# Design review: an antibody Fv against an archaeal AsnC family regulator

The target, an archaeal AsnC family transcriptional regulator: METVYVLINVESGALEPVMKKIAEMKNVKDVAVVTGAYDILARIEGEYITDVLTSVVRGIRQIEGVTYTETLVVVKL

The starting Fv: VH: QVQLVQSGAEVKKPGSSVKVSCKASGYNFDQDDIHWVRQAPGQGLEWMGWIDPEFDLPQYNEKFKGRVTITADKSTSTAYMELSSLRSEDTAVYYCARDKHHVFYWGQGTTVTVSS VL: DIQMTQSPSSLSASVGDRVTITCKASQNIGTNVAWYQQKPGKAPKSLISSASTLKSGVPSRFSGSGSGTDFTLTISSLQPEDFATYFCQQHDGYSSTFGQGTKVEIK

Predicted starting complex, target first:
Amino acid sequence: METVYVLINVESGALEPVMKKIAEMKNVKDVAVVTGAYDILARIEGEYITDVLTSVVRGIRQIEGVTYTETLVVVKL
Amino acid sequence: QVQLVQSGAEVKKPGSSVKVSCKASGYNFDQDDIHWVRQAPGQGLEWMGWIDPEFDLPQYNEKFKGRVTITADKSTSTAYMELSSLRSEDTAVYYCARDKHHVFYWGQGTTVTVSS
Amino acid sequence: DIQMTQSPSSLSASVGDRVTITCKASQNIGTNVAWYQQKPGKAPKSLISSASTLKSGVPSRFSGSGSGTDFTLTISSLQPEDFATYFCQQHDGYSSTFGQGTKVEIK
């Protein structure tokens, strides 16, 4: 099981519609509005990292109103 | 503003390879997929594949499997498409396109002519 | 693969005419359709996204409609600069498919 966190910024006024769309996506396990340099933090889990990156993270970037994403792949030590 | 500038026209012999470049400017290169689409003379548009430039992860149209390689170089904001084992039916204009929220913003096109 | 069947393949019309171009998808794709205009020797230009959203700078005589499998591009009053080929594009999933194109000729 692979885990990815995505930090997301959105256009003014897009917060609620983007949150709703992310929460409906397959493999999204948590989504929260956060303080700091980003607007939203999402936790995504999937069996294969390449599927997570090419489908879920890409899907988030394609949501209208999303202006920037940064993807954090969990490293197991 | 936002621009995709492609490399110049190429004339190639059958059996050779061509590599077309697509330099992006005016936006954050790693945030949007780059697609490659070709158009043979008098024909419609044929999707070849796309790449996620953040992770250098391509997806290909099955028709071109084994002959096409799509890559991205974040340090130069440049995407590349290489087509090998060229045939005369590969004569076409090759476009790169930025996919922003399912809207394509196109480069100017690169004419590739394959002839003996 | 999702097939996009575009019709008609060509049409001739006069300035001021209402022009309608259709695309049919081989499966339900929601509103995941875009429309493009291409003039000879030029790259395609985006007109419509998400089946009905008019892109900035595109004249209001262009409109798009449809959902599911049946989609329409309409030019309400054809102008001389609208002589071009028009393509629909689906973007449902990981791949993309274009319609065959519709050439609009001015009588």

The site ran from a target helix (T50 to Q62) through a loop (I63 to V66) into a strand (T67 to T71). Initially, heavy-chain D33 and D99 formed salt bridges with target R58, and heavy-chain D52 and E54 with target R61. Heavy-chain F55 lay against target L53 and T71, while heavy-chain H101 reached the loop.

Numbering is sequential along each chain. All structures and binding outcomes here came from computational prediction, not measurement. Each step modified the best design so far, called the parent sequence.

## Step 1. Heavy-chain 33 and 57, light-chain 93

The heavy-chain substitutions were D to E at position 33, which paired with target R58, and L to V at 57, which touched target L53 and T54. Light-chain 93, grazing R58, went from G to E. The target was predicted to be held about equally tightly, so the parent sequence stayed. E33 kept the salt bridge, while V57 and E93 made no lasting contact, suggesting that the L57 contacts were dispensable here.

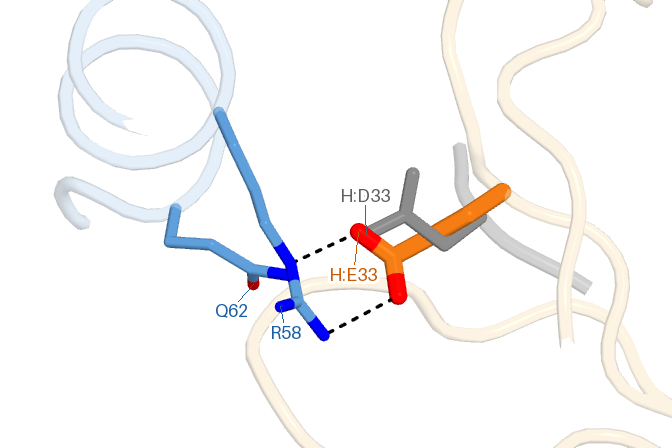
Heavy-chain D to E at position 33 near target R58 and Q62, with the old side chain gray, the new one orange and target residues blue. Here and below, any dashes link polar atoms that lie close in one sampled model; the text counts only contacts that most of the models share.

## Step 2. Heavy-chain 100 and 102

K became H at position 100, which skimmed target Q62 and V66, and H became N at 102, which lay against Q62 and bonded to it through its backbone. The binder ended up with similar predicted binding, and neither substitution was kept. N102 preserved the backbone hydrogen bond, which needs no particular side chain, and H100 remained peripheral.

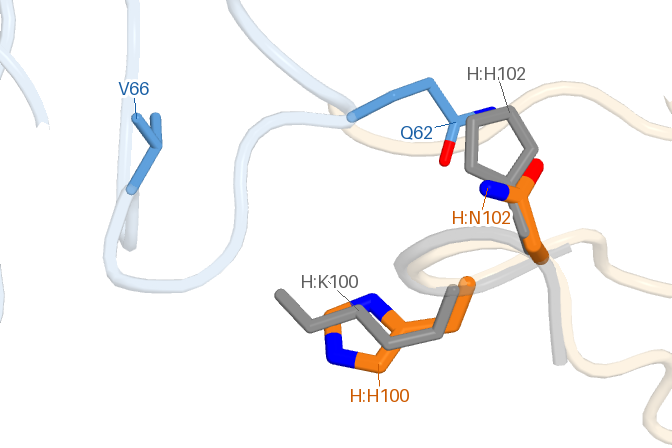
Heavy-chain H to N at position 102 and K to H at 100, with target Q62 and V66.

## Step 3. Heavy-chain 52 and 57

D became T at position 52, the partner of target R61, and L became F at 57, beside target L53 and T54. Versus the parent sequence, the variant was predicted to bind equally well and was set aside. T52 traded the salt bridge for contact with target V57, and F57 touched only L53. A new hydrogen bond from heavy-chain H35 to target R58 may have helped compensate.

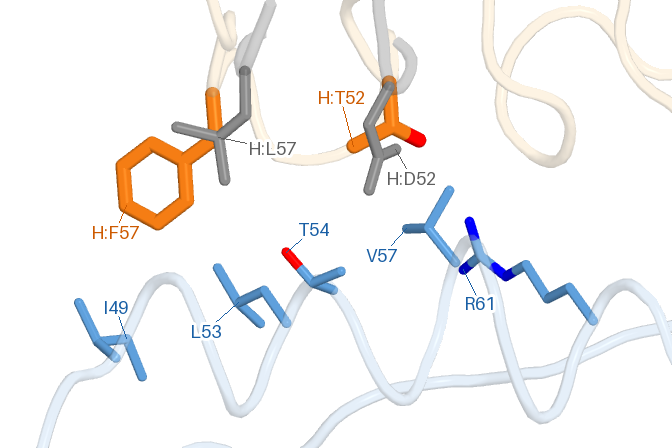
Heavy-chain L to F at position 57 and D to T at 52, with target L53, T54, V57 and R61.

## Step 4. Heavy-chain 50 and 101

W became E at position 50, which rested against target R58. H became Y at 101, which touched target Q62 and E64 and hydrogen-bonded to the backbone of R61, I63 and V66. With both substitutions, the target was predicted to be held more tightly, and this became the parent sequence.

E50 took over the R58 salt bridge from heavy-chain D33 and D99. Y101 lay along target Q62, I63 and E64 and bonded to the backbone of G65 and V66. A ring tipped with a hydroxyl plausibly suited this loop, though the substitutions were not tested separately.

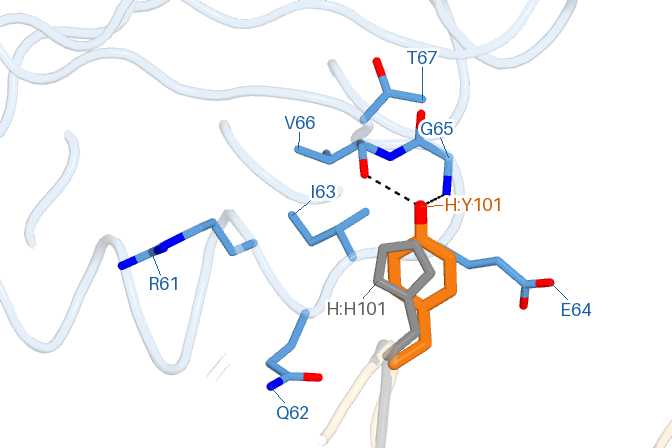
Heavy-chain H to Y at position 101, with target R61 through T67.

## Step 5. Heavy-chain 55 and 101, light-chain 94

Heavy-chain 55, covering target L53, V56, V57 and T71, went from F to L, and heavy-chain 101, on the target loop, from Y to R. Light-chain 94, touching target T54 and R58, went from Y to L. Predicted binding ended up far worse. L55 lost V56 and V57, L94 lost R58, and R101 bonded to the loop backbone but no longer lay against I63. Removing three aromatic rings probably cost too much packing.

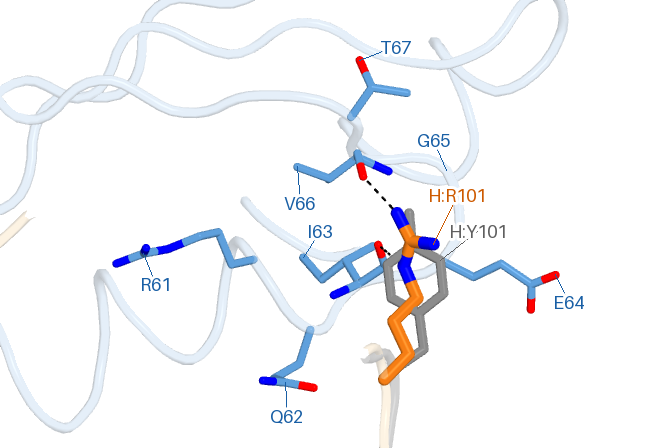
Heavy-chain Y to R at position 101, with target R61 through T67.

## Step 6. Heavy-chain 52, 99 and 101

The substitutions were D to G at position 52, which met target V57 and R61; D to T at 99, which brushed target Q62; and Y to F at 101, on the loop. Versus the parent sequence, predicted binding was worse. G52 lost the salt bridge and T99 stayed marginal. F101 still touched target I63 and E64 but, lacking the hydroxyl, made no bonds to G65 or V66. Either polar loss could have been responsible.

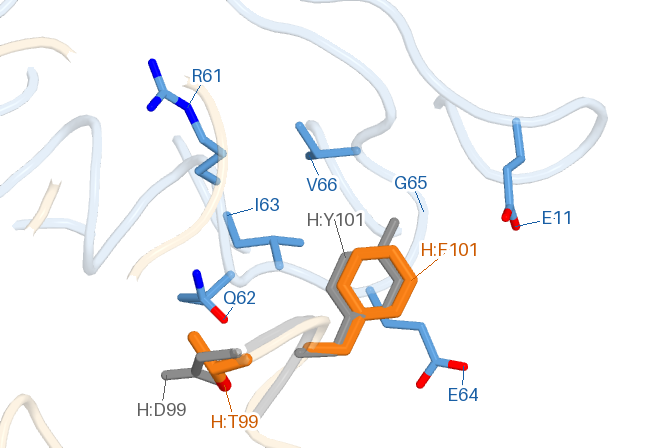
Heavy-chain Y to F at position 101 and D to T at 99, with target R61 through V66.

## Step 7. Heavy-chain 50 and 101, light-chain 94

Heavy-chain 50, paired with target R58, went from E to D, and heavy-chain 101, on the loop, from Y to Q. Light-chain 94, against target T54 and R58, went from Y to V. The modelled hold on the target weakened. D50 kept the salt bridge, but V94 lost contact. Q101 bonded to the loop backbone without covering I63 or E64, hinting that hydrogen bonds alone could not replace the ring.

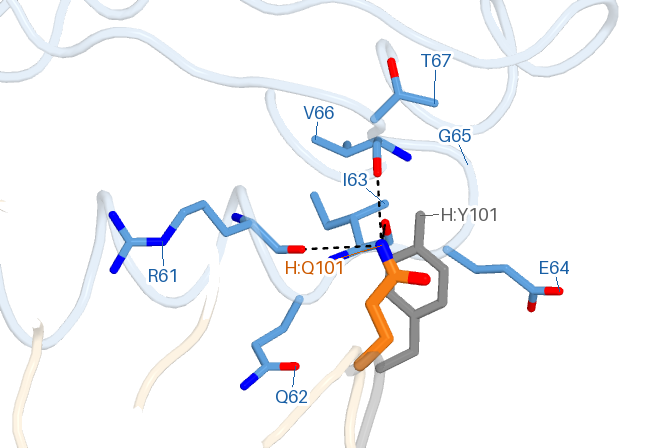
Heavy-chain Y to Q at position 101, with target R61 through T67.

## Step 8. Heavy-chain 50, 57 and 102

E returned to W at position 50, the partner of target R58. L became F at 57, beside target L53, and H became L at 102, beside target Q62. The binder ended up with about the same predicted binding, leaving the parent sequence unchanged. W50 lay against R58, whose salt bridge passed back to heavy-chain D33. F57 added target T50, and L102 kept the Q62 contacts. With E50 apparently replaceable, Y101 looked the likelier source of the gain in step 4.

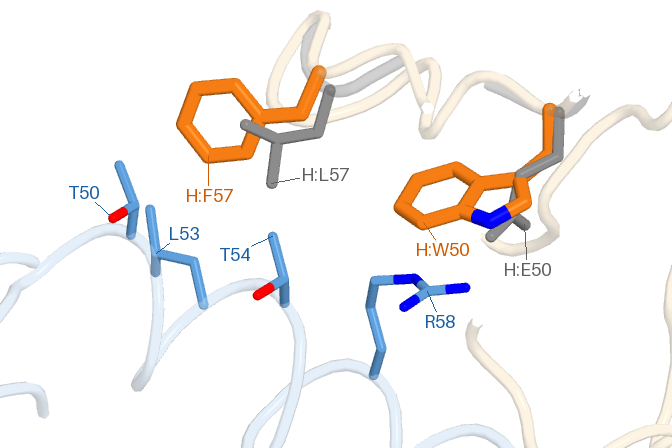
Heavy-chain L to F at position 57 and E to W at 50, with target T50, L53, T54 and R58.

## Step 9. Heavy-chain 52, 55 and 99

D became W at position 52, which met target V57 and R61; F became E at 55, on the hydrophobic patch around target L53; and D became N at 99, near target Q62. Versus the parent sequence, this was predicted to bind worse. W52 leaned on target R58 and R61, and N99 stayed marginal. E55 paired with R61 as heavy-chain E54 lost that bridge, so the patch was probably uncovered for little return.

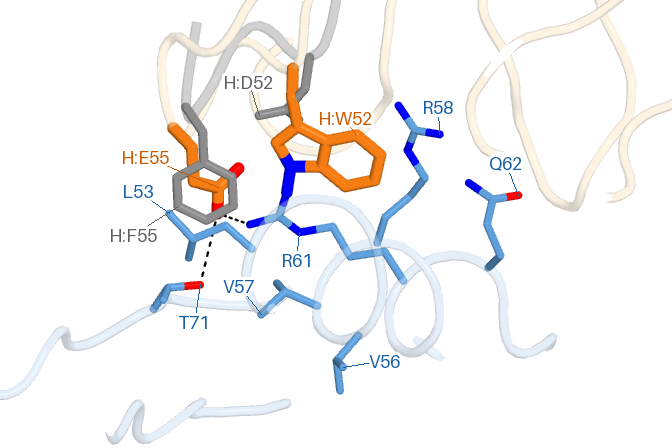
Heavy-chain F to E at position 55 and D to W at 52, with target L53, V56, V57, R58, R61 and T71.

## Step 10. Heavy-chain 55 and 99

F became P at position 55, on the target's hydrophobic patch, and D became Y at 99, which hardly reached target Q62. The target was predicted to be held far more weakly. No reliable binding arrangement emerged, so contacts could not explain the result. Proline may have distorted the binder's loop as well as removing the ring.

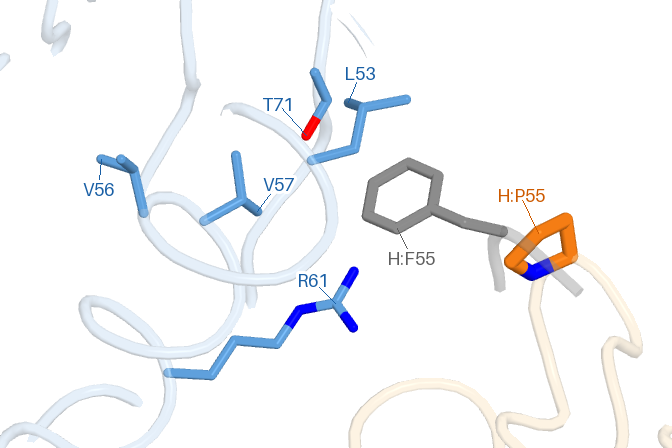
Heavy-chain F to P at position 55, with target L53, V56, V57, R61 and T71.

## Step 11. Heavy-chain 57 and 101

L became V at position 57, beside target L53, and Y became N at 101, along the target loop. Predicted binding ended up far worse, and the Fv could not be placed with certainty. Since valine at 57 had been tolerated in step 1, the short asparagine was the stronger suspect.

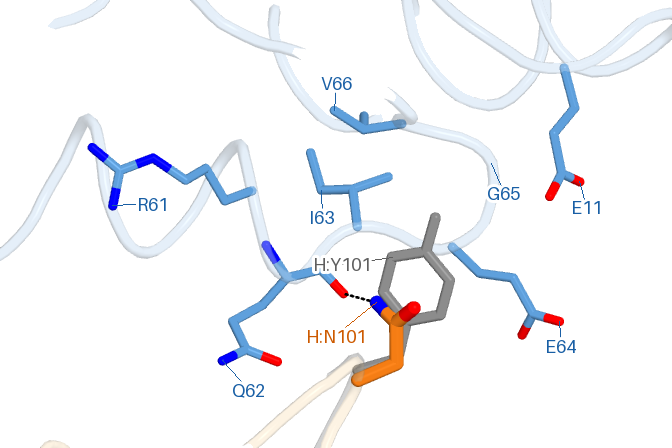
Heavy-chain Y to N at position 101, with target R61 through V66.

## Step 12. Heavy-chain 101, light-chain 93

Heavy-chain 101, on the target loop, went from Y to D. Light-chain 93, whose backbone bonded to target R58, went from G to D. Versus the parent sequence, predicted binding was far worse, again without a dependable model of the complex. An acid at 101 may have been unwelcome near target E64 and the backbone carbonyls.

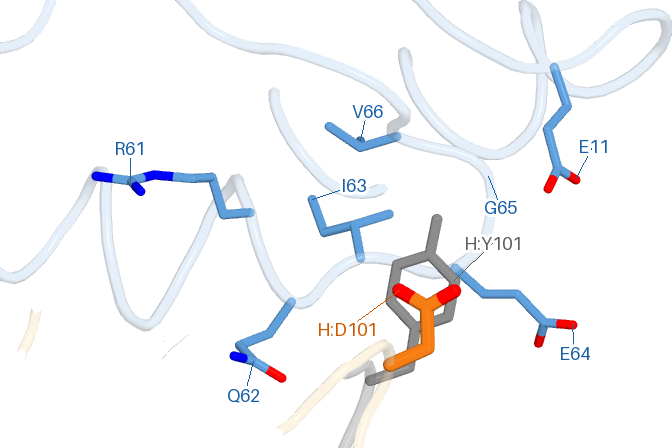
Heavy-chain Y to D at position 101, with target R61 through V66.

## Step 13. Heavy-chain 28, 52 and 101

N became Q at position 28, which grazed target Y68; D became T at 52, which met target V57 and R61; and Y became I at 101, on the loop. The predicted hold on the target was far weaker. Q28 settled against Y68, but T52 lost the salt bridge and I101 the bonds to target G65 and V66. Threonine at 52 had been tolerated in step 3, pointing more toward the loss of tyrosine.

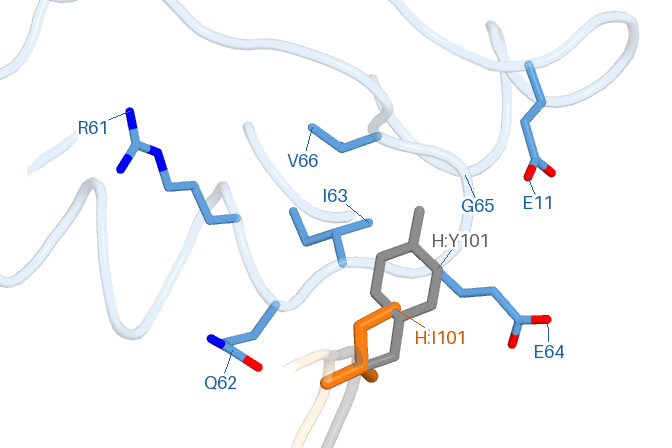
Heavy-chain Y to I at position 101, with target R61 through V66.

## Step 14. Heavy-chain 99 and 102, light-chain 93

Heavy-chain 99, just reaching target Q62, went from D to N, and heavy-chain 102, against Q62, from H to N. Light-chain 93, backbone-bonded to target R58, went from G to L. The binder ended up with far better predicted binding and became the parent sequence.

L93 lay against R58, N102 kept the Q62 contacts, and N99 remained peripheral. Heavy-chain D33 regained its R58 salt bridge and touched target V57. Leucine may have helped hold the arginine in place, but no substitution was isolated.

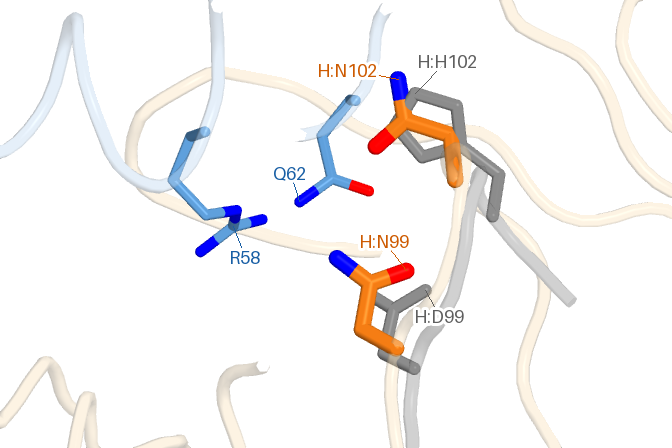
Heavy-chain H to N at position 102 and D to N at 99, with target R58 and Q62.

## Step 15. Heavy-chain 32 and 50, light-chain 95

Heavy-chain 32, without lasting target contact, went from D to Q, and heavy-chain 50, paired with target R58, from E to W. Light-chain 95, backbone-bonded to R58, went from S to T. Versus the parent sequence, this was predicted to bind better, and all three were carried forward.

W50 covered target T54, V57 and R58, T95 kept its bond, and Q32 stayed out of contact. Heavy-chain H35 and light-chain S96 gained hydrogen bonds to R58. Tryptophan had brought no net gain in step 8, so any benefit probably depended on its new neighbors.

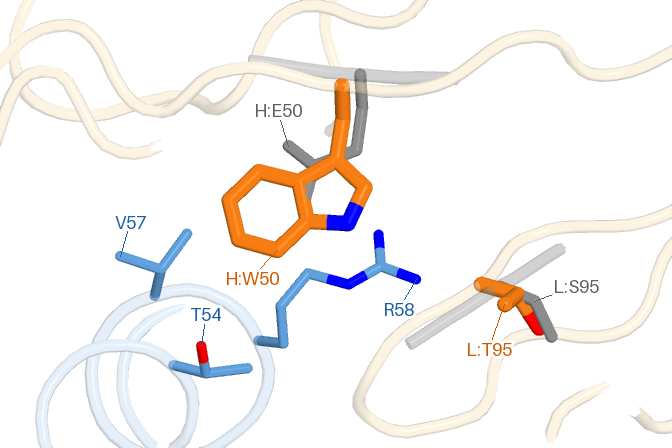
Heavy-chain E to W at position 50 and light-chain S to T at 95, with target T54, V57 and R58.

## Step 16. Heavy-chain 50 and 55, light-chain 93

Heavy-chain 50, over target T54, V57 and R58, went from W to F, and heavy-chain 55, over target L53, V57 and T71, from F to M. Light-chain 93, against R58, went from L to Q. The target was predicted to be held more weakly. M55 still reached the patch, but neither F50 nor Q93 packed against R58, and heavy-chain D33 and H35 lost their bonds to it. The arginine's enclosure had apparently loosened.

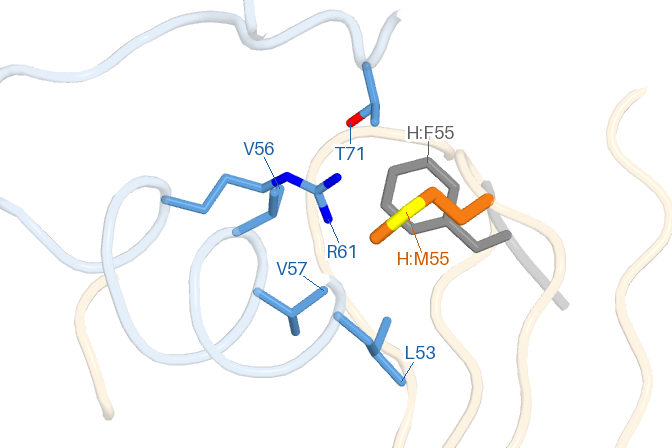
Heavy-chain F to M at position 55, with target L53, V56, V57, R61 and T71.

## Step 17. Heavy-chain 52 and 99, light-chain 93

Heavy-chain 52, meeting target V57 and R61, went from D to L, and heavy-chain 99, near target R58 and Q62, from N to S. Light-chain 93, against R58, went from L to Y. Predicted binding ended up worse. S99 bonded to Q62 and Y93 spread over target S55, R58 and G59. Those gains seemingly failed to offset the lost R61 salt bridge and the lost R58 bonds from heavy-chain H35 and light-chain S96.

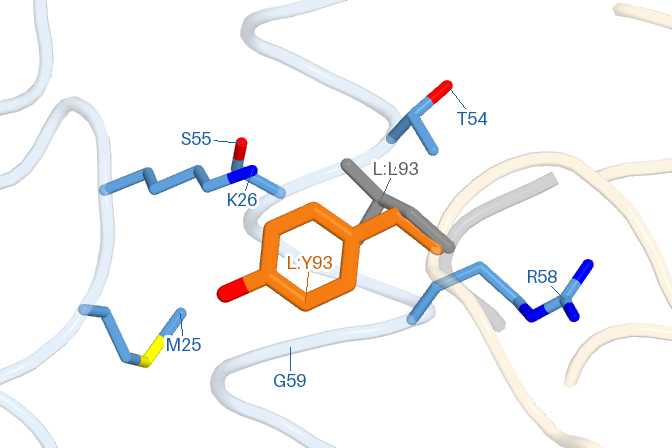
Light-chain L to Y at position 93, with target T54, S55, R58 and G59.

## Step 18. Heavy-chain 55, 99 and 100

F became L at position 55, on the hydrophobic patch; N became R at 99, near target R58 and Q62; and K became I at 100, which skimmed Q62. Versus the parent sequence, predicted binding was far worse. L55 lost target V57, and I100 stayed marginal. R99 brought a positive charge close to R58, and repulsion may explain why heavy-chain D33 and H35 lost their bonds there.

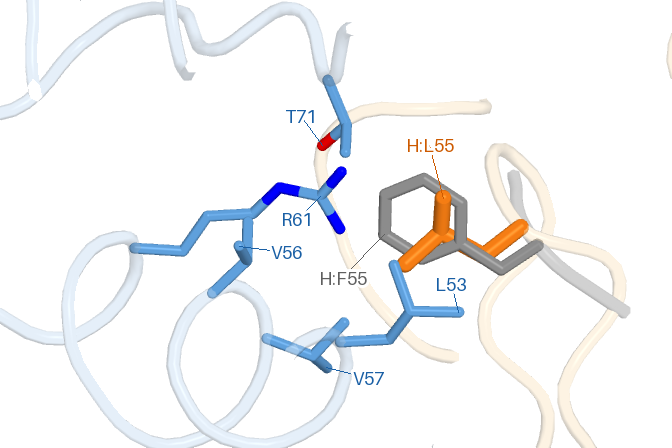
Heavy-chain F to L at position 55, with target L53, V56, V57, R61 and T71.

## The final design

The best design overall came from step 15: VH: QVQLVQSGAEVKKPGSSVKVSCKASGYNFDQQDIHWVRQAPGQGLEWMGWIDPEFDLPQYNEKFKGRVTITADKSTSTAYMELSSLRSEDTAVYYCARNKYNVFYWGQGTTVTVSS VL: DIQMTQSPSSLSASVGDRVTITCKASQNIGTNVAWYQQKPGKAPKSLISSASTLKSGVPSRFSGSGSGTDFTLTISSLQPEDFATYFCQQHDLYTSTFGQGTKVEIK

It carried heavy-chain Q32, N99, Y101 and N102 and light-chain L93 and T95, with heavy-chain W50 restored. It was predicted to bind far better than the start, through a confidently modelled interface.

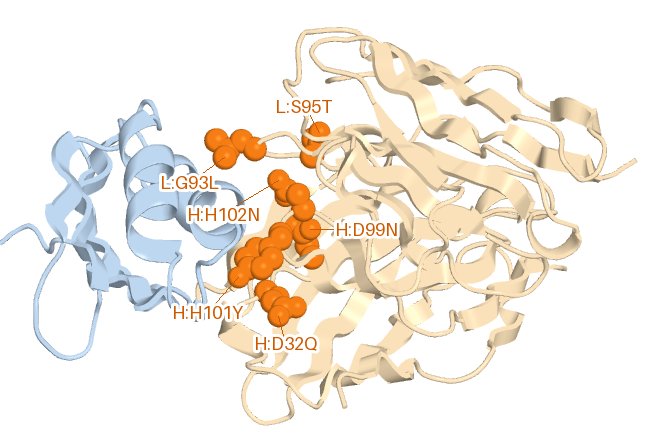
The final complex, with the target pale blue, the binder pale orange and side chains that differ from the start as orange spheres.

## What this target wants

The predictions favored enclosing target R58, with heavy-chain D33 supplying charge, heavy-chain W50 and light-chain L93 supplying packing, and heavy-chain H35 and the light-chain 92 to 96 loop supplying hydrogen bonds. Target R61 was best met by acids at heavy-chain 52 and 54, although threonine at 52 was tolerated once.

On the target's Q62 to V66 stretch, they favored tyrosine at heavy-chain 101, combining a ring with a hydroxyl. On the L53, V57 and T71 patch, they favored phenylalanine at heavy-chain 55. Heavy-chain 57 and 102 were more permissive.

The predictions argued against replacing Y101 or F55, shrinking light-chain Y94, or placing a positive charge beside target R58. Because substitutions always came in groups, each of these preferences remained an inference.